# Tuning a minibinder against a DUF806 family protein

The target is a DUF806 family protein: MTPAAKIVGLLCSNADQLVGLKADNICAYKIDNENVDDQDVILVVSEDSAGEQEYGNDDVISILRRITIQFYYPLNYKGDMALTEKAVKAFLLARNIRCYVDAGHIMSPDSQNIIQTLKFNYREREE

The starting binder is: NNIPITADMTREDLEREMERLGLSEENRRWLIAQAEANPEDIIDVFAIMYYLYFLQEKRERAAQ

This is the structural model for those sequences.
């Protein structure tokens, strides 16, 4: 299972516990779900470069996995962006998936939709 | 070793994909500026590119 699929699976299976999220709006790599509701926040999970590997007896024993979650907010979003983002951070941290970048909110050039980017890492044992 | 899904994509790859998608000039210039400001995070710019394409397509359908 790819890192992105793992994170999407965790979030989708628990979306009803995560304030403001819909399982149909959580996607891997790009928005490709016909059931996406563009009046709610959309999450897209992608993979960054794998980080450092750890070795034991010249064998790889773990890999630092890095993923990015981008939040795409609709125009006139009425939800609480900070509350949703904190819920996602706390949920993933409880599973040893740590946020190490909070890039903040920017606006898209055309329609001024708000975009937030969070980056997470976790260590995955290969053996 | 298979080709990894890594950040070895380039600005030229981004520009090629933007042209293939037919993104507006404003969207393309903005994406290039993001890639130049954050060269280590070009994968983030690729993801945003597909979101901007999604928004562009939605607007075009609404204008039919």
């Amino acid at each position: 299972m790819t890192p992105a699929a793992k994170i999407v699976g965790l979030l989708c299976s628990n979306a009803d516990q995560l304030v403001g999220l819909k399982a149909d709006n959580i996607c891997a790599y790009k928005i490709d779900n016909e059931n996406v509701d563009d009046q709610d926040v959309i999450l897209v999970v992608s993979e960054d470069s794998a980080g450092e590997q750890e070795y034991g007896n010249d064998d790889v024993i773990s890999i630092l996995r890095r993923i990015t979650i981008q939040f795409y907010y609709p125009l006139n979003y009425k939800g609480d962006m900070a509350l949703t983002e904190k819920a996602v951070k706390a949920f993933l941290l409880a599973r040893n998936i740590r946020c190490y970048v909070d890039a903040g909110h920017i606006m898209s050039p055309d329609s001024q939709n708000i975009i937030q980017t969070l980056k997470f890492n976790y260590r995955e044992r290969e053996e | 070793n298979n080709i990894p899904i890594t950040a070895d994509m380039t600005r030229e790859d981004l520009e090629r994909e933007m042209e293939r998608l037919g993104l507006s000039e404003e969207n393309r210039r903005w994406l290039i500026a993001q890639a130049e400001a954050n060269p280590e995070d070009i994968i983030d710019v690729f993801a945003i590119m597909y979101y901007l394409y999604f928004l562009q397509e939605k607007r075009e359908r609404a204008a039919q």

All structures and binding effects described here are predicted by computation, and none has been measured in a laboratory.

## The two ends of the helix 3 interface

The first trial mutates binder Lys58 to Arg, and the predicted stability of the complex is essentially unchanged. Both side chains lie against target Asp38 and form a salt bridge with it. The starting design remains the reference, the best design so far, on which each new mutation is made.

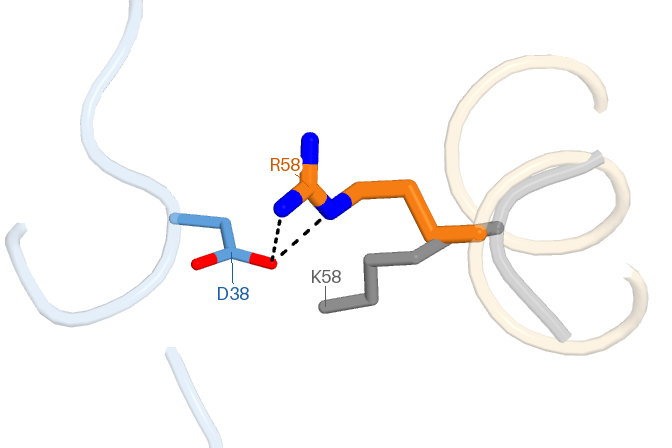
Binder Lys58 to Arg beside target Asp38, with the old side chain gray, the new one orange and the target blue. Dashes in these pictures mark polar contacts in a single prediction; the text counts only contacts that most of the models share.

Ile43 to Val, earlier in binder helix 3, is also predicted to be neutral. Isoleucine only grazes target Ser46 and Glu47, and valine brushes these and Asp48, so shortening the side chain gives up little packing.

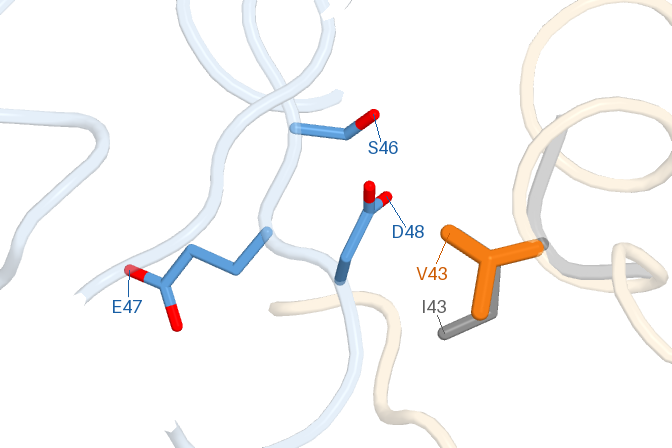
Binder Ile43 to Val, with target Ser46, Glu47 and Asp48.

Reversing a charge with binder Lys58 to Glu leaves predicted stability about the same. Glutamate still rests against target Asp38, although neighboring negative charges replace the salt bridge. That bridge apparently contributes little, perhaps because water screens the charges.

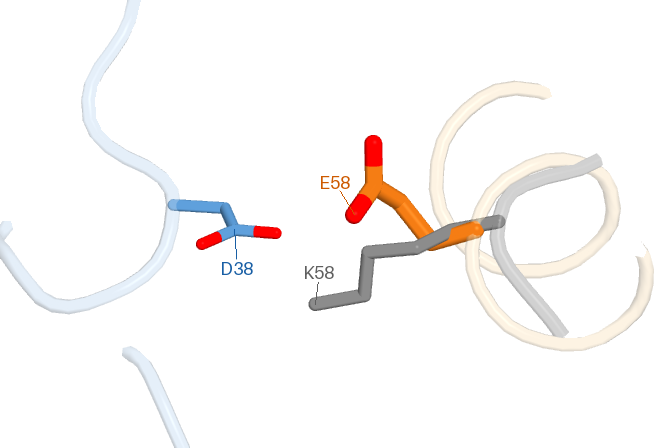
Binder Lys58 to Glu next to target Asp38.

## Helix 2 and the middle of helix 3

Trp30 to Leu, in binder helix 2, is predicted to destabilize the complex severely. Tryptophan lays its broad ring against target Ile106 and Pro109, whereas the leucine variant cannot be placed reliably on the target. Its contacts are therefore unknown, but the result suggests that the ring is an anchor. Trp30 stays.

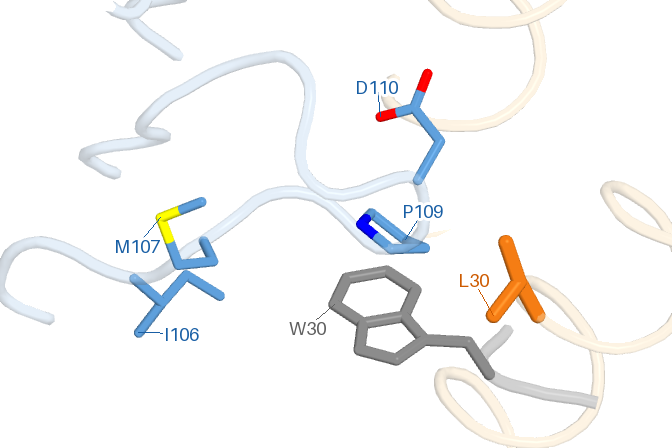
Binder Trp30 to Leu, with target Ile106, Met107, Pro109 and Asp110.

Mutating Ile48 to Met in binder helix 3 is predicted to stabilize the complex. Methionine keeps the contact with target Ile115, and a backbone hydrogen bond to target Tyr72 appears. Elsewhere, binder Ile5 meets target Lys30, binder Phe54 meets target Asn33, and binder Tyr51 hydrogen-bonds to target Asn113. A flexible, unbranched side chain may let the helix settle more closely. This design becomes the reference.

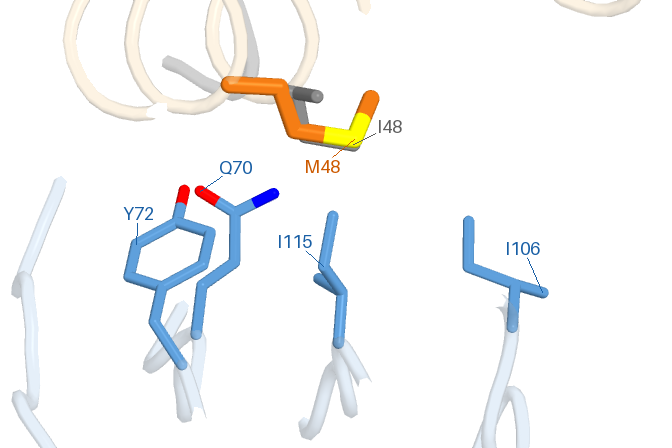
Binder Ile48 to Met among target Gln70, Tyr72, Ile106 and Ile115.

Binder Tyr51 to Phe has no appreciable effect on predicted stability. The ring still touches target Ile31, Tyr72 and Asn113, but loses its contact with Ile115 and its hydrogen bond to Asn113. The hydroxyl thus looks dispensable, though with no gain the reference keeps tyrosine.

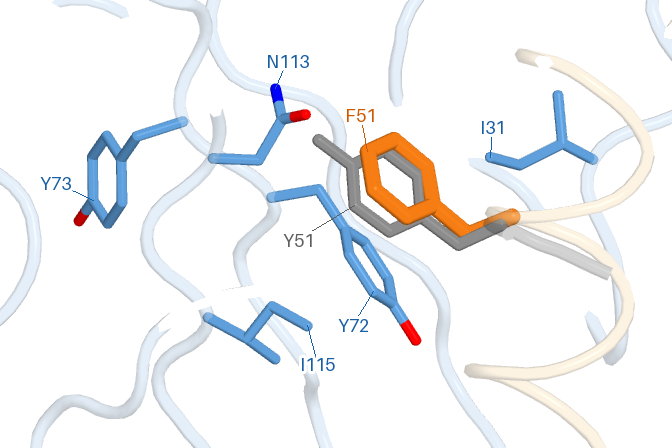
Binder Tyr51 to Phe, with target Ile31, Tyr72, Asn113 and Ile115.

The next trial pairs binder Asp44 to Trp with Tyr50 to Phe and is predicted to destabilize the complex. Aspartate forms a salt bridge with target Lys119 and a hydrogen bond to Thr68, which tryptophan trades for packing against target Thr68, Gln70 and Thr117. Either ring at position 50 contacts target Lys30. A bulky group on a polar patch is a plausible cause, but the trial does not separate the mutations, and neither is kept.

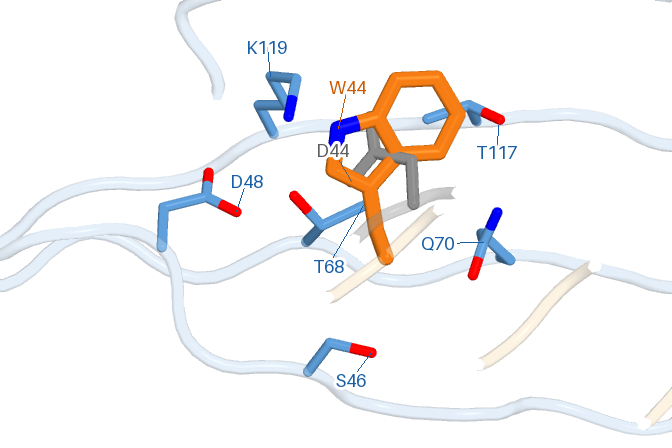
Binder Asp44 to Trp facing target Thr68, Gln70, Thr117 and Lys119.

Binder Phe54 to Thr is predicted to destabilize the complex greatly. Phenylalanine spans target Ile31, Asn33, Asp38 and Ile42, while threonine makes no lasting contact. It is probably too short and polar to cover the isoleucines, and its branching also suits a helix poorly. The mutation is dropped.

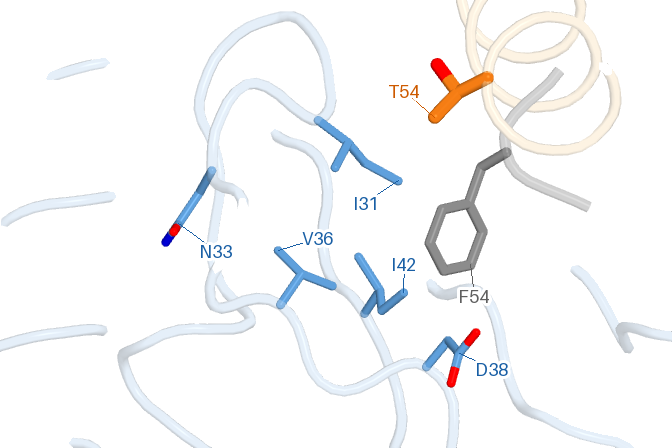
Binder Phe54 to Thr, with target Ile31, Asn33, Asp38 and Ile42.

## The binder's loops and the face of helix 3

Together, binder Glu40 to Tyr and Tyr51 to Phe are predicted to stabilize the complex. Glu40, in the loop before helix 3, has no persistent partner, but tyrosine reaches target Ala103, Ile106 and Thr117, and neighboring binder Pro39 gains contact with target Val101. Phe51 keeps its ring against target Ile31, Tyr72 and Asn113. Since Phe51 alone is neutral on the same reference, the gain probably comes from Tyr40 covering this largely nonpolar patch. Both mutations enter the reference.

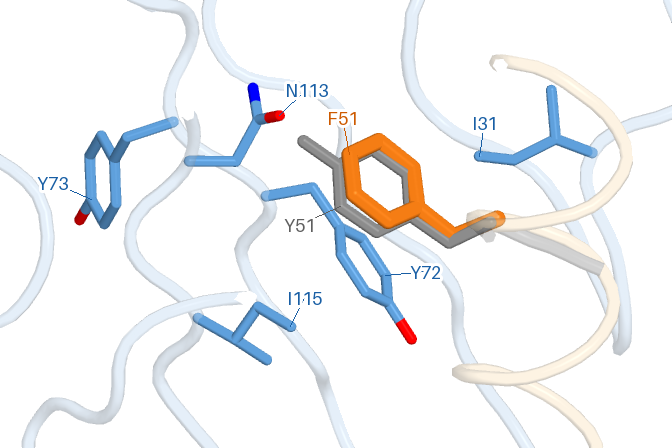
Binder Tyr51 to Phe amid target Ile31, Tyr72, Asn113 and Ile115.

Combining binder Pro39 to Glu with Asp44 to Ser is predicted to destabilize the complex. Glutamate abandons proline's contacts with target Val101 and Ala103. Serine retains the backbone hydrogen bond to target Gln70 but loses the links to Thr68 and Lys119. Either loss could matter, as could a less rigid loop, and the pair is discarded.

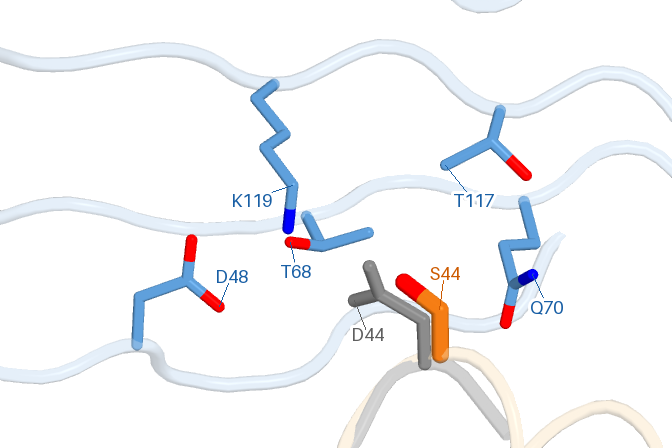
Binder Asp44 to Ser, with target Asp48, Thr68, Gln70 and Lys119.

Binder Pro39 to Ser with Leu52 to Glu is predicted to destabilize the complex sharply. Serine only skims target Ala103, where proline touches both it and Val101. In helix 3, Glu52 exchanges leucine's contact with target Pro109 for hydrogen bonds to Ser108 and Ser111. These may not repay the lost packing and the cost of drawing a charge out of water, although each mutation's share is unknown. The reference stands.

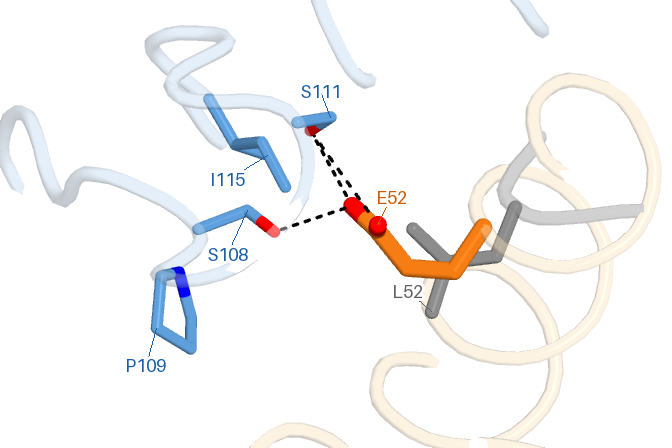
Binder Leu52 to Glu near target Ser108, Pro109, Ser111 and Ile115.

With binder Ala7 to Arg and Tyr50 to Trp, predicted stability hardly moves. Alanine, in the N-terminal loop, sits against target Asp48 and Ser49, whereas arginine just brushes Ala50 and forms no salt bridge. Trp50 meets target Lys30 as tyrosine does. Neither larger side chain finds a substantial new partner, and neither is retained.

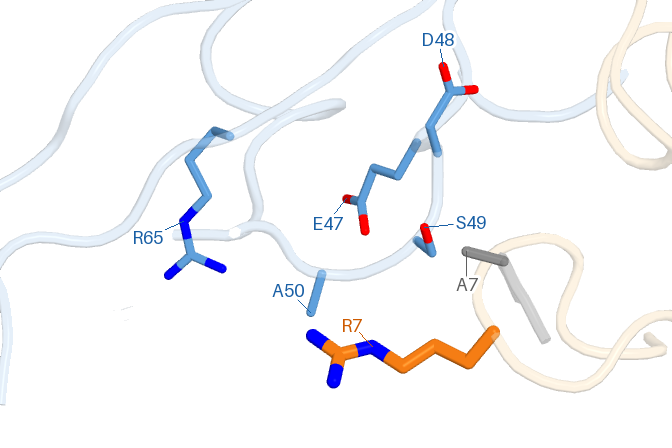
Binder Ala7 to Arg, with target Asp48, Ser49 and Ala50.

Asp41 to Asn, in the binder loop before helix 3, is predicted to leave the complex about as stable as before. The salt bridge to target Lys119 disappears, but a like-charge approach to target Asp48 becomes a hydrogen bond. The effects may cancel, and Asp41 stays.

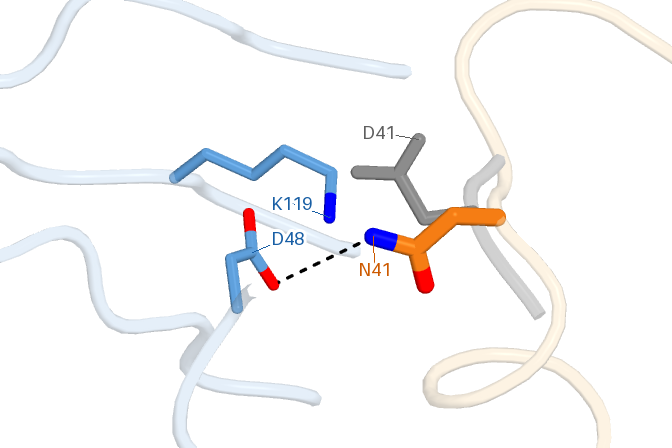
Binder Asp41 to Asn alongside target Asp48 and Lys119.

## The target surfaces around Ile31 and Pro109

Changing binder Phe54 to Met makes no real difference to predicted stability. Methionine preserves the contact with target Ile31 and touches Ile42 in place of Asp38. Set beside the threonine result, this suggests that the position needs nonpolar reach more than an aromatic ring. The reference is unchanged.

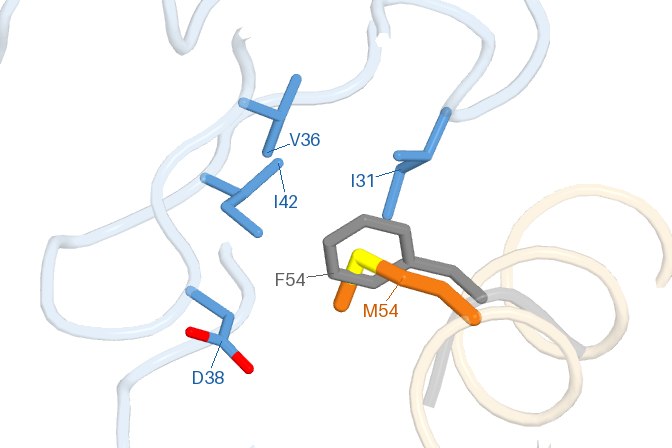
Binder Phe54 to Met, with target Ile31, Val36, Asp38 and Ile42.

Glu26 to Arg, in binder helix 2, is predicted to be neutral as well. Both residues contact target Pro109, and arginine adds a hydrogen bond to its backbone and a salt bridge with target Asp110. These favorable-looking contacts do not explain the lack of gain. Glu26 is retained.

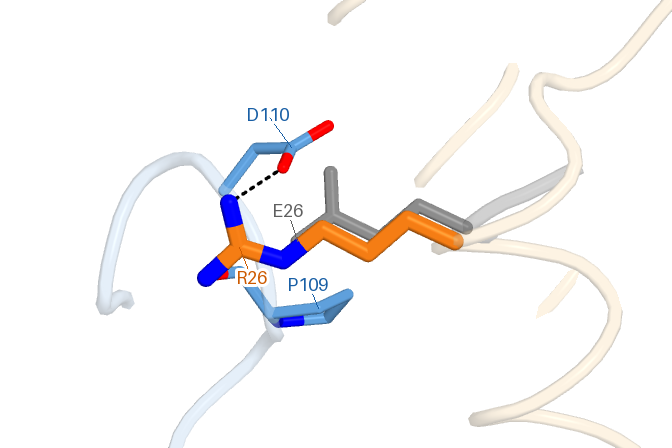
Binder Glu26 to Arg beside target Pro109 and Asp110.

The pairing of binder Gln34 to Tyr and Phe51 to Leu is predicted to destabilize the complex strongly. In the reference, Gln34 in helix 2 lightly touches target Ile106, and Phe51 nestles against target Ile31, Tyr72 and Asn113. No trustworthy bound arrangement emerges for the variant, so crowding by Tyr34 and loss of the Phe51 ring both remain possible causes. The pair is rejected.

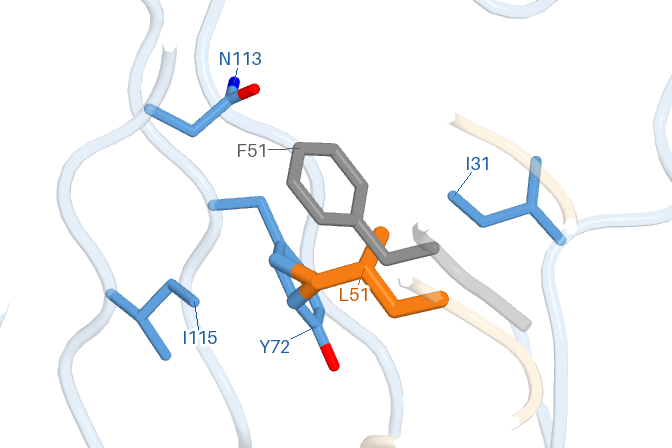
Binder Phe51 to Leu, with target Ile31, Tyr72, Asn113 and Ile115.

Binder Ala47 to Ile and Phe54 to Tyr, both in helix 3, are jointly predicted to stabilize the complex. Alanine offers only a backbone hydrogen bond to target Tyr72, while isoleucine instead fits against target Tyr29, Val44 and Gln70. Tyr54 keeps the contact with target Ile31 but not Asp38, and binder Ser24 and Asn27 gain hydrogen bonds to target Asp110. Filling spare room at position 47 may help, but neither mutation is tested alone. Both pass into the reference.

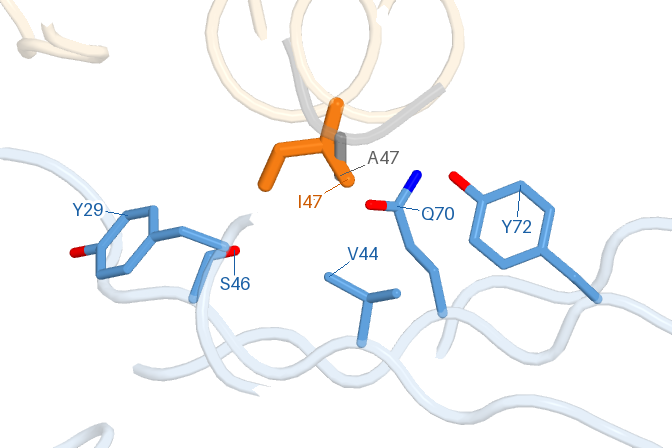
Binder Ala47 to Ile among target Tyr29, Val44, Gln70 and Tyr72.

Tried on this reference, binder Trp30 to Leu is predicted to destabilize the complex, though less drastically than before. Tryptophan now covers target Ile106, Met107, Ser108, Pro109 and Ile115 and hydrogen-bonds to the Met107 backbone. Leucine reaches only Ser108 and Pro109, and its side chain cannot donate that bond. The contacts acquired elsewhere may cushion the loss, but Trp30 stays.

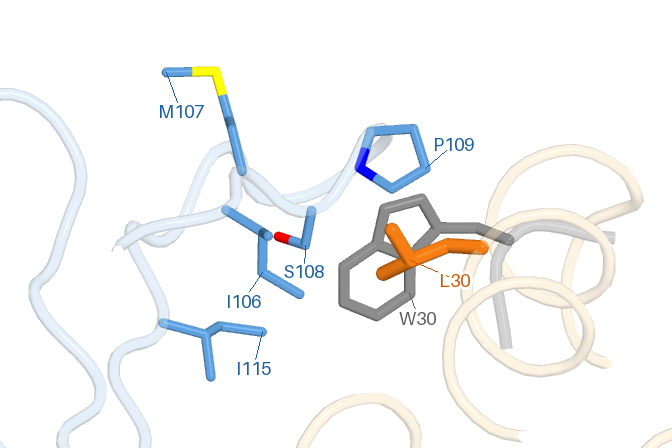
Binder Trp30 to Leu, with target Ile106, Met107, Ser108, Pro109 and Ile115.

## The interface as a whole

The best design carries Glu40 to Tyr, Ala47 to Ile, Ile48 to Met, Tyr51 to Phe and Phe54 to Tyr. Together they are predicted to stabilize the complex greatly relative to the start, and the interface is modelled with confidence.

Its sequence is: NNIPITADMTREDLEREMERLGLSEENRRWLIAQAEANPYDIIDVFIMMYFLYYLQEKRERAAQ

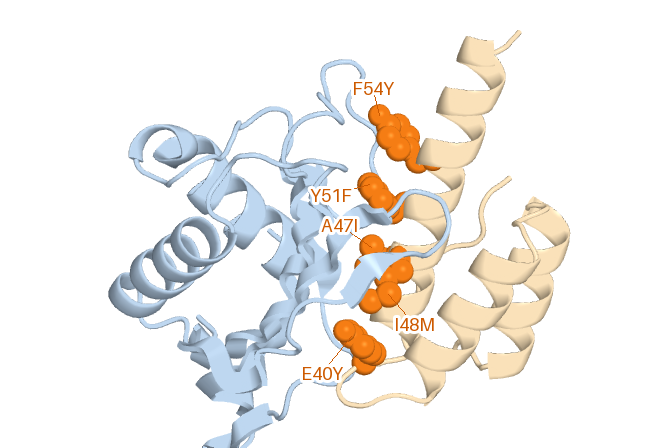
The whole final complex, with the target pale blue, the binder pale orange and the side chains that differ from the start as orange spheres.

The predictions favor a binder that covers this target's nonpolar patches with sizeable side chains. Binder Trp30 lies along the target stretch from Ile106 to Pro109, while binder Pro39 and Tyr40 extend the coverage to target Val101, Ala103 and Thr117. On helix 3, the favored set is isoleucine at 47 against target Tyr29 and Val44, flexible methionine at 48 and an aromatic ring at 51 against target Tyr72, and a ring or long nonpolar side chain at 54 against target Ile31.

Binder Asp44, opposite target Lys119, is worth keeping, as are Pro39 and Leu52, although the evidence for each comes only from paired mutations. Adjusting charges at binder positions 26, 41 and 58 brings no predicted benefit, even when a salt bridge forms. The changes the predictions most clearly discourage are shrinking Trp30 and placing a short polar residue at position 54.